Mutating a minibinder against a baculoviral IAP repeat-containing protein 5-like target

The target was baculoviral IAP repeat-containing protein 5-like from Euwallacea, or possibly one domain of it.

Target sequence: MHSKIIAKLLEQVELVDEYLHENNRLKTYKLWPFKQHSPCSAQKMAEAGFIFVGSRQDPDSVKCFYCHKSLDGWEEGDNPWSEHLKHAPYCEFAKMQKAQASWTLAELIDFFETFEVYSMNQHINRLKKGMAKCWEMKHGKVIKEEK

Starting binder sequence: MLRVTVEFPGDPEALRAIIEEVYEQRAERRGDPSRRHSPARAERIVNLVLQYIENMVRSGRPFSFLYDDTSRLEVWADPDGRVRIRISPV

Computed backbone of the complex, before any changes:
Amino acid sequence: MHSKIIAKLLEQVELVDEYLHENNRLKTYKLWPFKQHSPCSAQKMAEAGFIFVGSRQDPDSVKCFYCHKSLDGWEEGDNPWSEHLKHAPYCEFAKMQKAQASWTLAELIDFFETFEVYSMNQHINRLKKGMAKCWEMKHGKVIKEEK
Amino acid sequence: MLRVTVEFPGDPEALRAIIEEVYEQRAERRGDPSRRHSPARAERIVNLVLQYIENMVRSGRPFSFLYDDTSRLEVWADPDGRVRIRISPV
């Protein structure tokens, strides 16, 4: 049982790589409220690492593909890179502060080294959540933590 | 240092060699033995970079990254669909 869960979770790591590509992030923008010339246009948002996760009720909700920080409430003059770093100063993608097309080859290599570690840690965390859920199904939920 | 444009064969092995050279040079410059990577990890990182470049070019976008302080690596598909690989002065 657990070996099949682990194998399936390992396959999901490859799916996270899809949004490493700016053009795939851009394709997530369906009904973006800011025009192409805006500092926070869909293109500029995608360059800054954001994927669209909004809806008609929440039309400007985005999420970073790398750090998973969610942001909304965008205004036309906002700078996506600055807002990304301001709200997620720990995000290694946000720290680049420039589109991937402007990176050096050495910077691209350094980023992939960091991303490999990050992806492995995210995978481990998903495994821990799955194991905790199996425990809850067998033994009940922990309702209160002791200090 | 070469101050002319150099074009490479438009195949994955030529691109891989370019990426590997930068990988090795940057690892040497870091000078941190605790961060040395196994041959297997180095291969995985180079493969990820290679895949990233190939996917960008296949999507119709040129890849253009600085190779060093004085030159730029460009990879693109010409109108015939052939991959081109070039290092040129900035």

Every structure and outcome described here was predicted by computation, and none was measured.

For the first variant, N55V, the predicted strength of binding stayed about the same. N55, on the binder's second helix, had rested against target H21 and formed a hydrogen bond with it. Valine kept the contact but could not form the bond, which suggested that this bond contributed little. The starting design remained the current lead.

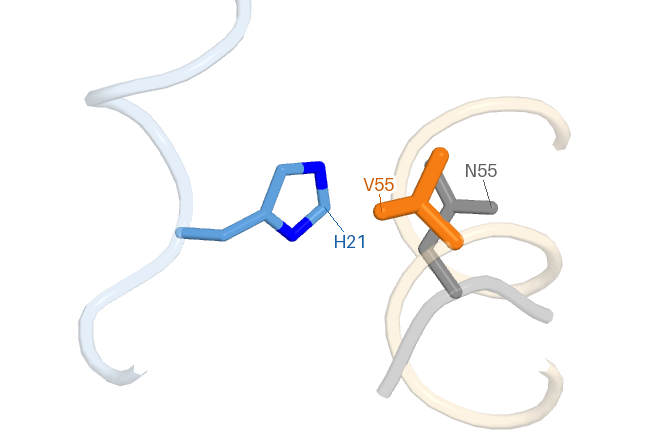
N55V is shown with target H21, with the old side chain in gray, the new one in orange and the target residue in blue. Throughout, dashed lines are the polar contacts of just the one model drawn; some don't hold up in repeat predictions, and the text doesn't count them.

The M56E variant was predicted to bind better and became the current lead. M56, also on the second helix, had made no lasting contact with the target, whereas glutamate lay against target H21 and hydrogen-bonded to it. A carboxylate is a good acceptor for a histidine NH, a plausible source of the gain. Elsewhere, binder L48 and I53 gained contacts while F63 and F65 lost some.

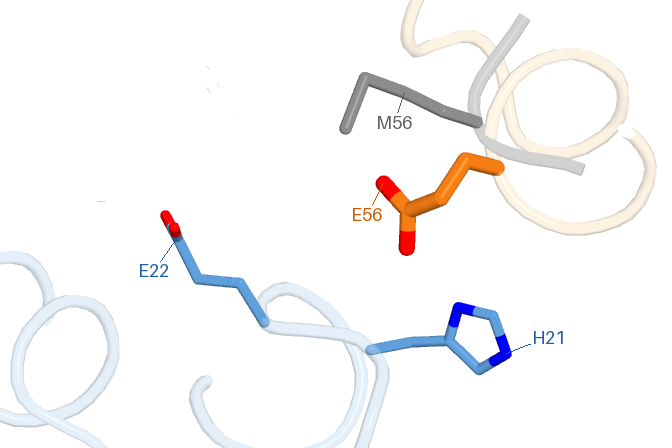
M56E is shown with target H21 and E22.

With N55K, modelled binding came out about equal to that of the current lead, which was retained. In this background, binder N55 only grazed target V16 and H21. Lysine settled against H21, but the closer contact brought no apparent benefit.

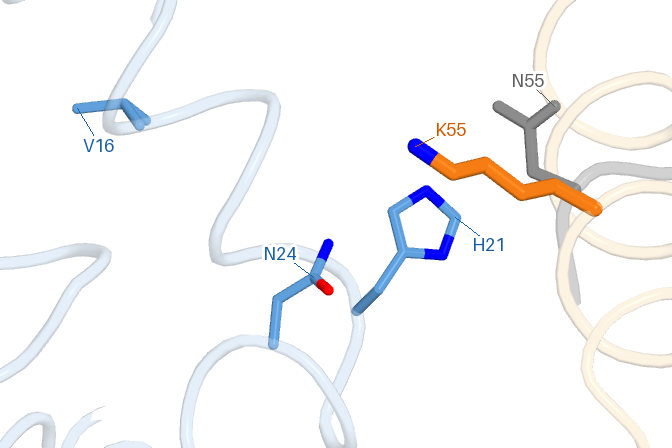
N55K is shown with target V16, H21 and N24.

R26L+R41F was evaluated next. This binder was predicted to bind more strongly than the current lead and replaced it. On the first helix, R26 had touched target I109 and formed salt bridges with D110 and E113, while leucine simply lay against D110. On the second helix, R41 had bonded to the backbone of target E113 and paired with E116, while phenylalanine covered E116 and V117. Binder Y23 also gained a hydrogen bond to target E113. Nonpolar packing could apparently replace some charge pairs on this acidic helix, although neither mutation was tested alone.

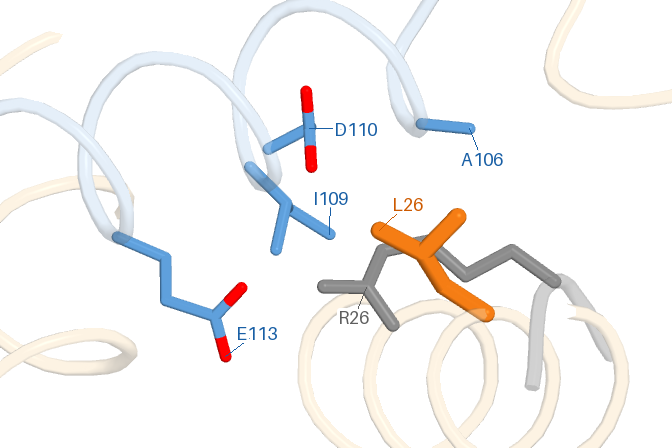
R26L is shown with target A106, I109, D110 and E113.

For the R44M+E56S variant, the computed strength of binding fell, and the pair was discarded. Methionine still touched target E116 but lacked the salt bridge that R44 had made from the second helix. Serine only brushed target H21, losing the glutamate's hydrogen bond. Either loss could have been responsible, and a new hydrogen bond from binder R61 to target N23 did not compensate.

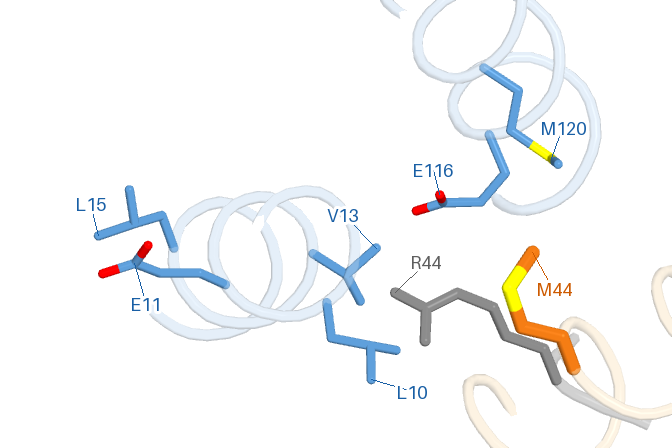
R44M is shown with nearby target residues, including L15, E116 and M120.

The L26Y+V49Y variant was predicted to bind far worse and was dropped. Binder L26 had touched target D110, and V49, on the second helix, had fitted against target L108, I109 and F112. The variant could not be placed reliably on the target, so its contacts were unknown. A tyrosine at position 49 may have been too bulky for that hydrophobic patch, but its effect could not be separated from that of L26Y.

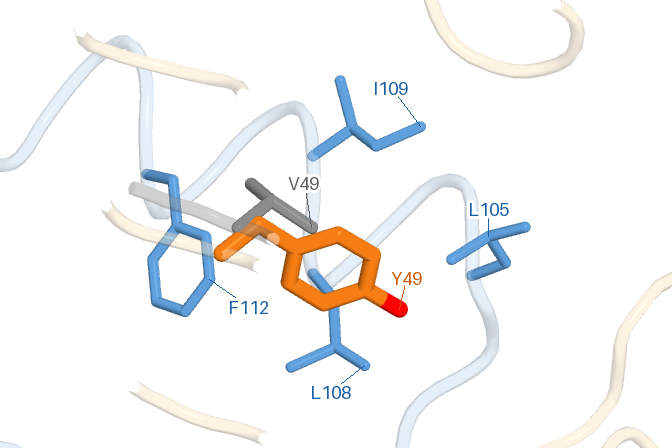
V49Y is shown with target L105, L108, I109 and F112.

With V49T, predicted binding came out level with the current lead, so valine stayed. Threonine retained the contacts with target L108 and I109 but not F112, and binder Y23 lost its hold on target E113. Threonine has nearly the same branched shape as valine, which probably explained why it was tolerated despite its hydroxyl group.

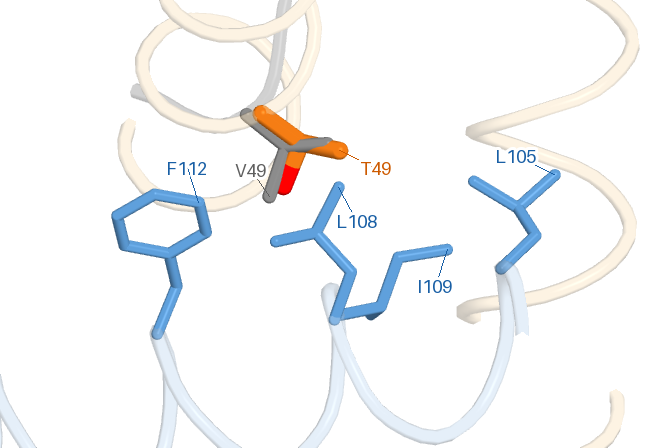
V49T is shown with target L105, L108, I109 and F112.

L66Q was then evaluated. This binder was expected to bind more strongly and became the current lead. Position 66 lay on the binder's second strand, and in this comparison neither leucine nor glutamine touched the target consistently. The contacts therefore did not explain the gain.

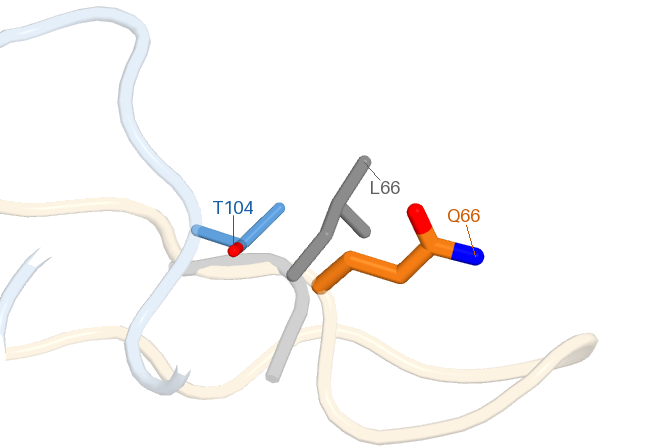
L66Q is shown with target T104.

For the I19V variant, the predicted strength of binding declined, and isoleucine was kept. On the first helix, I19 had touched target I109, while valine touched both L105 and I109. Binder L26 also gained contact with target I109, but binder Y23 and R61 lost their packing against target E113 and N23, respectively. The shorter side chain may have shifted how the binder sat, although these mixed changes gave no clear cause.

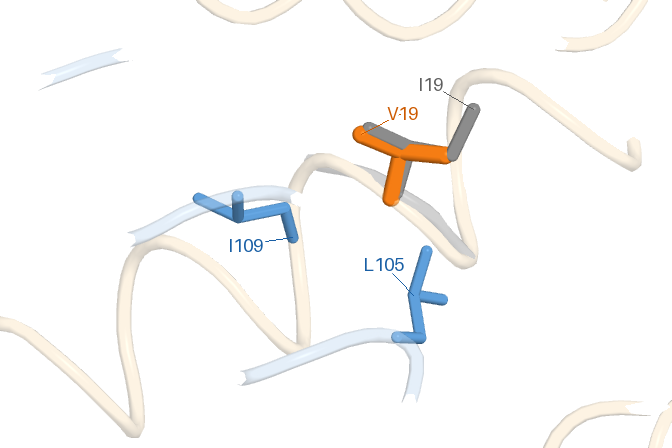
I19V is shown with target L105 and I109.

The R30H+L73I variant was computed to bind much worse and was rejected. R30, on the first helix, had formed salt bridges with target D110 and E113, and the shorter, mostly neutral histidine engaged neither. On the third strand, L73I removed only a glancing contact with target L105. Among other shifts, binder Y23 lost its hydrogen bond to target E113. The missing salt bridges were the likelier cause, though no variant isolated them.

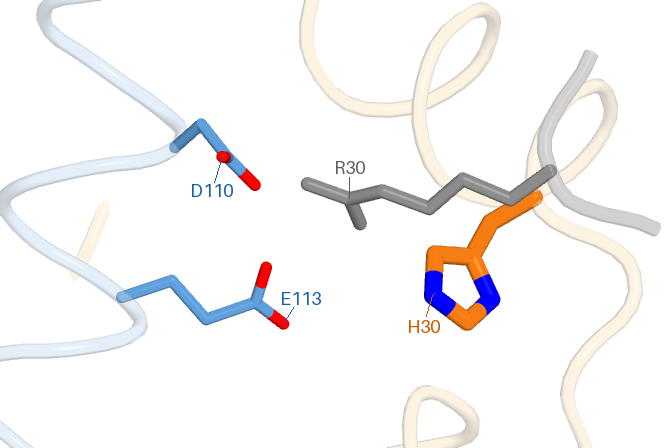
R30H is shown with target D110 and E113.

With L26H+E56T, modelled binding came out far weaker than for the current lead, and neither mutation was kept. Where L26 had rested on target D110, histidine only skimmed A106 and D110. Threonine at position 56 scarcely reached target H21 and lost the hydrogen bond, as serine had. New polar links from binder S59 and R61 to target N23 and E22, respectively, did not rescue the pair, and each mutation's share of the loss remained unknown.

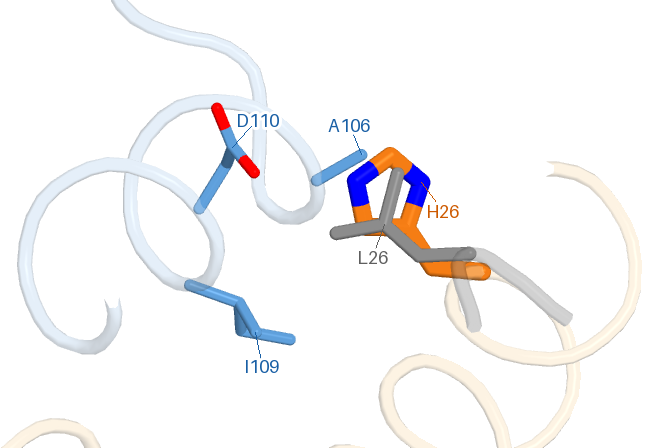
L26H is shown with target A106, I109 and D110.

Y23F+R44K was evaluated next. This binder was predicted to bind about as strongly as the current lead and was not adopted. On the first helix, phenylalanine kept the tyrosine's ring contacts with target I109 and E113 without its hydrogen bond. Lysine preserved the salt bridge to target E116 and traded a contact with E14 for a bond to the V13 backbone. Binder L26 and F41 gained packing as R35 lost its salt bridges to target D110 and E113, so the changes may have balanced.

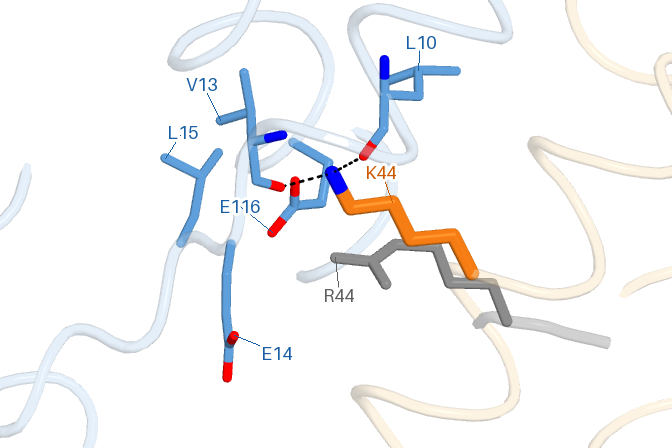
R44K is shown with target L10, V13, E14, L15 and E116.

For V49T, now tested in the design carrying Q66, the predicted strength of binding again held steady, and the current lead was unchanged. Threonine once more touched target L108 and I109 but not F112, and binder Y23 again parted from target E113. The repeat supported the view that a small polar group was acceptable here without being useful.

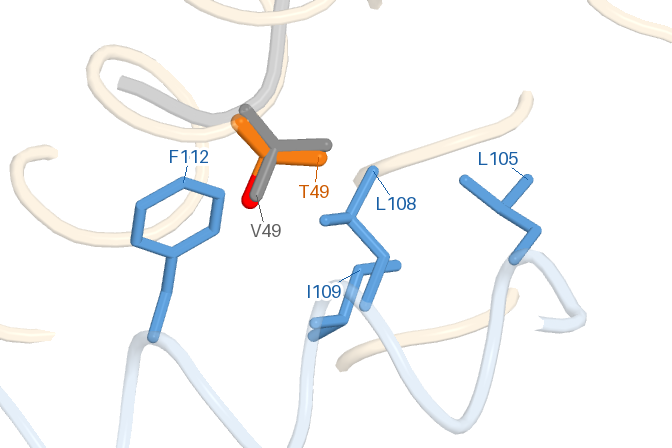
V49T is shown among target L105, L108, I109 and F112.

The V49R variant was predicted to bind far worse and was dropped. No dependable model of the complex emerged. Valine had faced target L108, I109 and F112, where a long, charged arginine would presumably have been both crowded and cut off from water. Unlike the earlier tyrosine pair, this variant tied a large loss to position 49 alone.

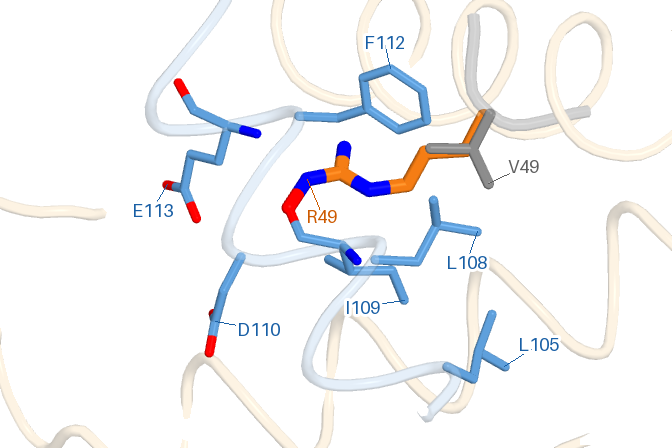
V49R is shown with nearby target residues, including L108, I109 and F112.

With E56L, computed binding came out much weaker than for the current lead, so glutamate stayed. Leucine lost the hydrogen bond to target H21 and found no stable partner, while binder R61 and F65 lost contact with target N23 and T104, respectively. Every design with methionine, serine, threonine or leucine here had fared worse than its glutamate counterpart, suggesting that the position needed both reach and a good hydrogen-bond acceptor.

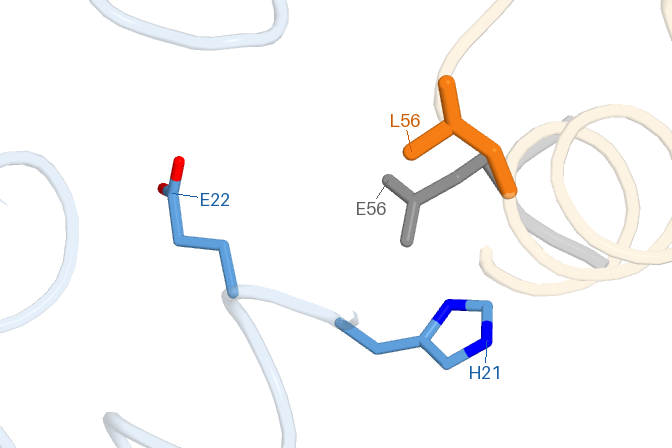
E56L is shown with target H21 and E22.

F65M was then evaluated. This binder was predicted to bind more strongly than the current lead and took its place. On the second strand, F65 had touched target T104 and L105, and methionine reached W103 and L108 as well. Its flexible chain probably followed this surface better than a rigid ring could. Binder F63 and Q66 also gained contacts and N55 regained its hydrogen bond to target H21, although binder V49 and I53 drew away from target L108.

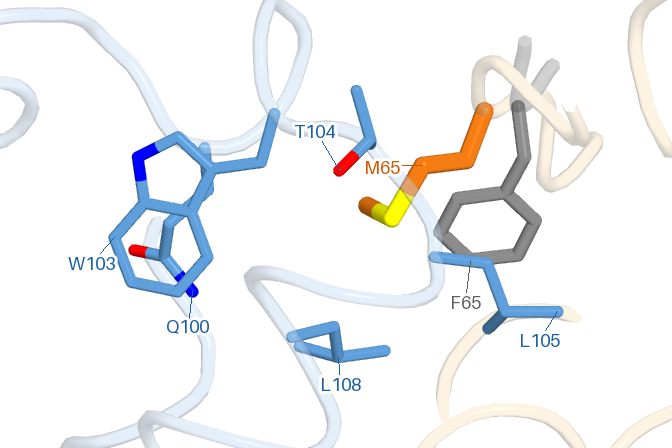
F65M is shown with target Q100, W103, T104, L105 and L108, with the old binder laid onto the new pose.

For the I45N variant, the predicted strength of binding fell sharply, and the mutation was rejected. I45, on the second helix, had lain against target F112, E113 and E116, whereas asparagine touched only E113. Although two of these partners were acidic, isoleucine probably used their nonpolar stems together with the F112 ring, a surface poorly suited to a polar amide.

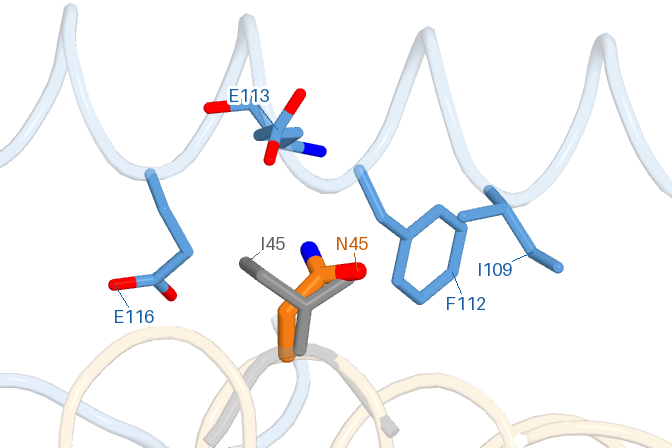
I45N is shown with target I109, F112, E113 and E116.

The best design overall carried R26L+R41F+M56E+F65M+L66Q. It was predicted to bind far better than the starting design, and its interface was modelled with confidence.

Final binder sequence: MLRVTVEFPGDPEALRAIIEEVYEQLAERRGDPSRRHSPAFAERIVNLVLQYIENEVRSGRPFSMQYDDTSRLEVWADPDGRVRIRISPV

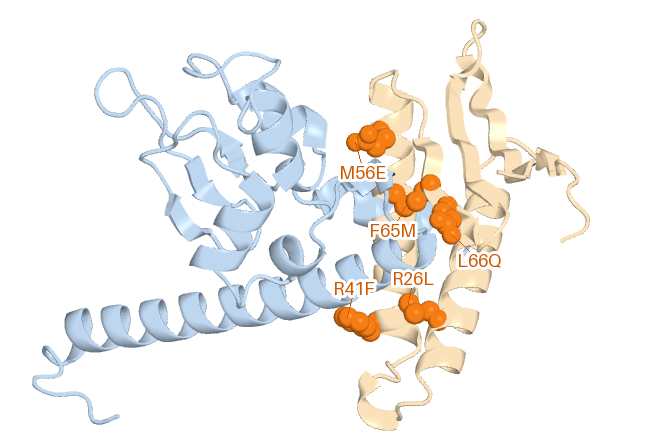
The final complex is shown with the target in pale blue, the binder in pale orange and the side chains that differ from the start as orange spheres.

Taken together, the predictions favored a binder that covered target L105, L108, I109 and F112 with well-fitted nonpolar side chains. On the binder, that meant isoleucine at positions 19 and 45, a small branched residue at 49 and methionine at 65. Binder V22, L48 and Y52 also lined this surface but were never varied.

Around that core, the predictions favored glutamate at binder position 56 for target H21. They also supported arginine at 30 for target D110 and E113, a positive charge at 44 for target E116, and leucine at 26 together with phenylalanine at 41, although this evidence came from paired mutations. Glutamine was preferred at 66 for unclear reasons, and position 55 tolerated both replacements tried. The changes to avoid were a large or charged residue at 49, a polar amide at 45, a shorter side chain at 19, a short or nonpolar one at 56 and, probably, loss of the positive charge at 30 or 44.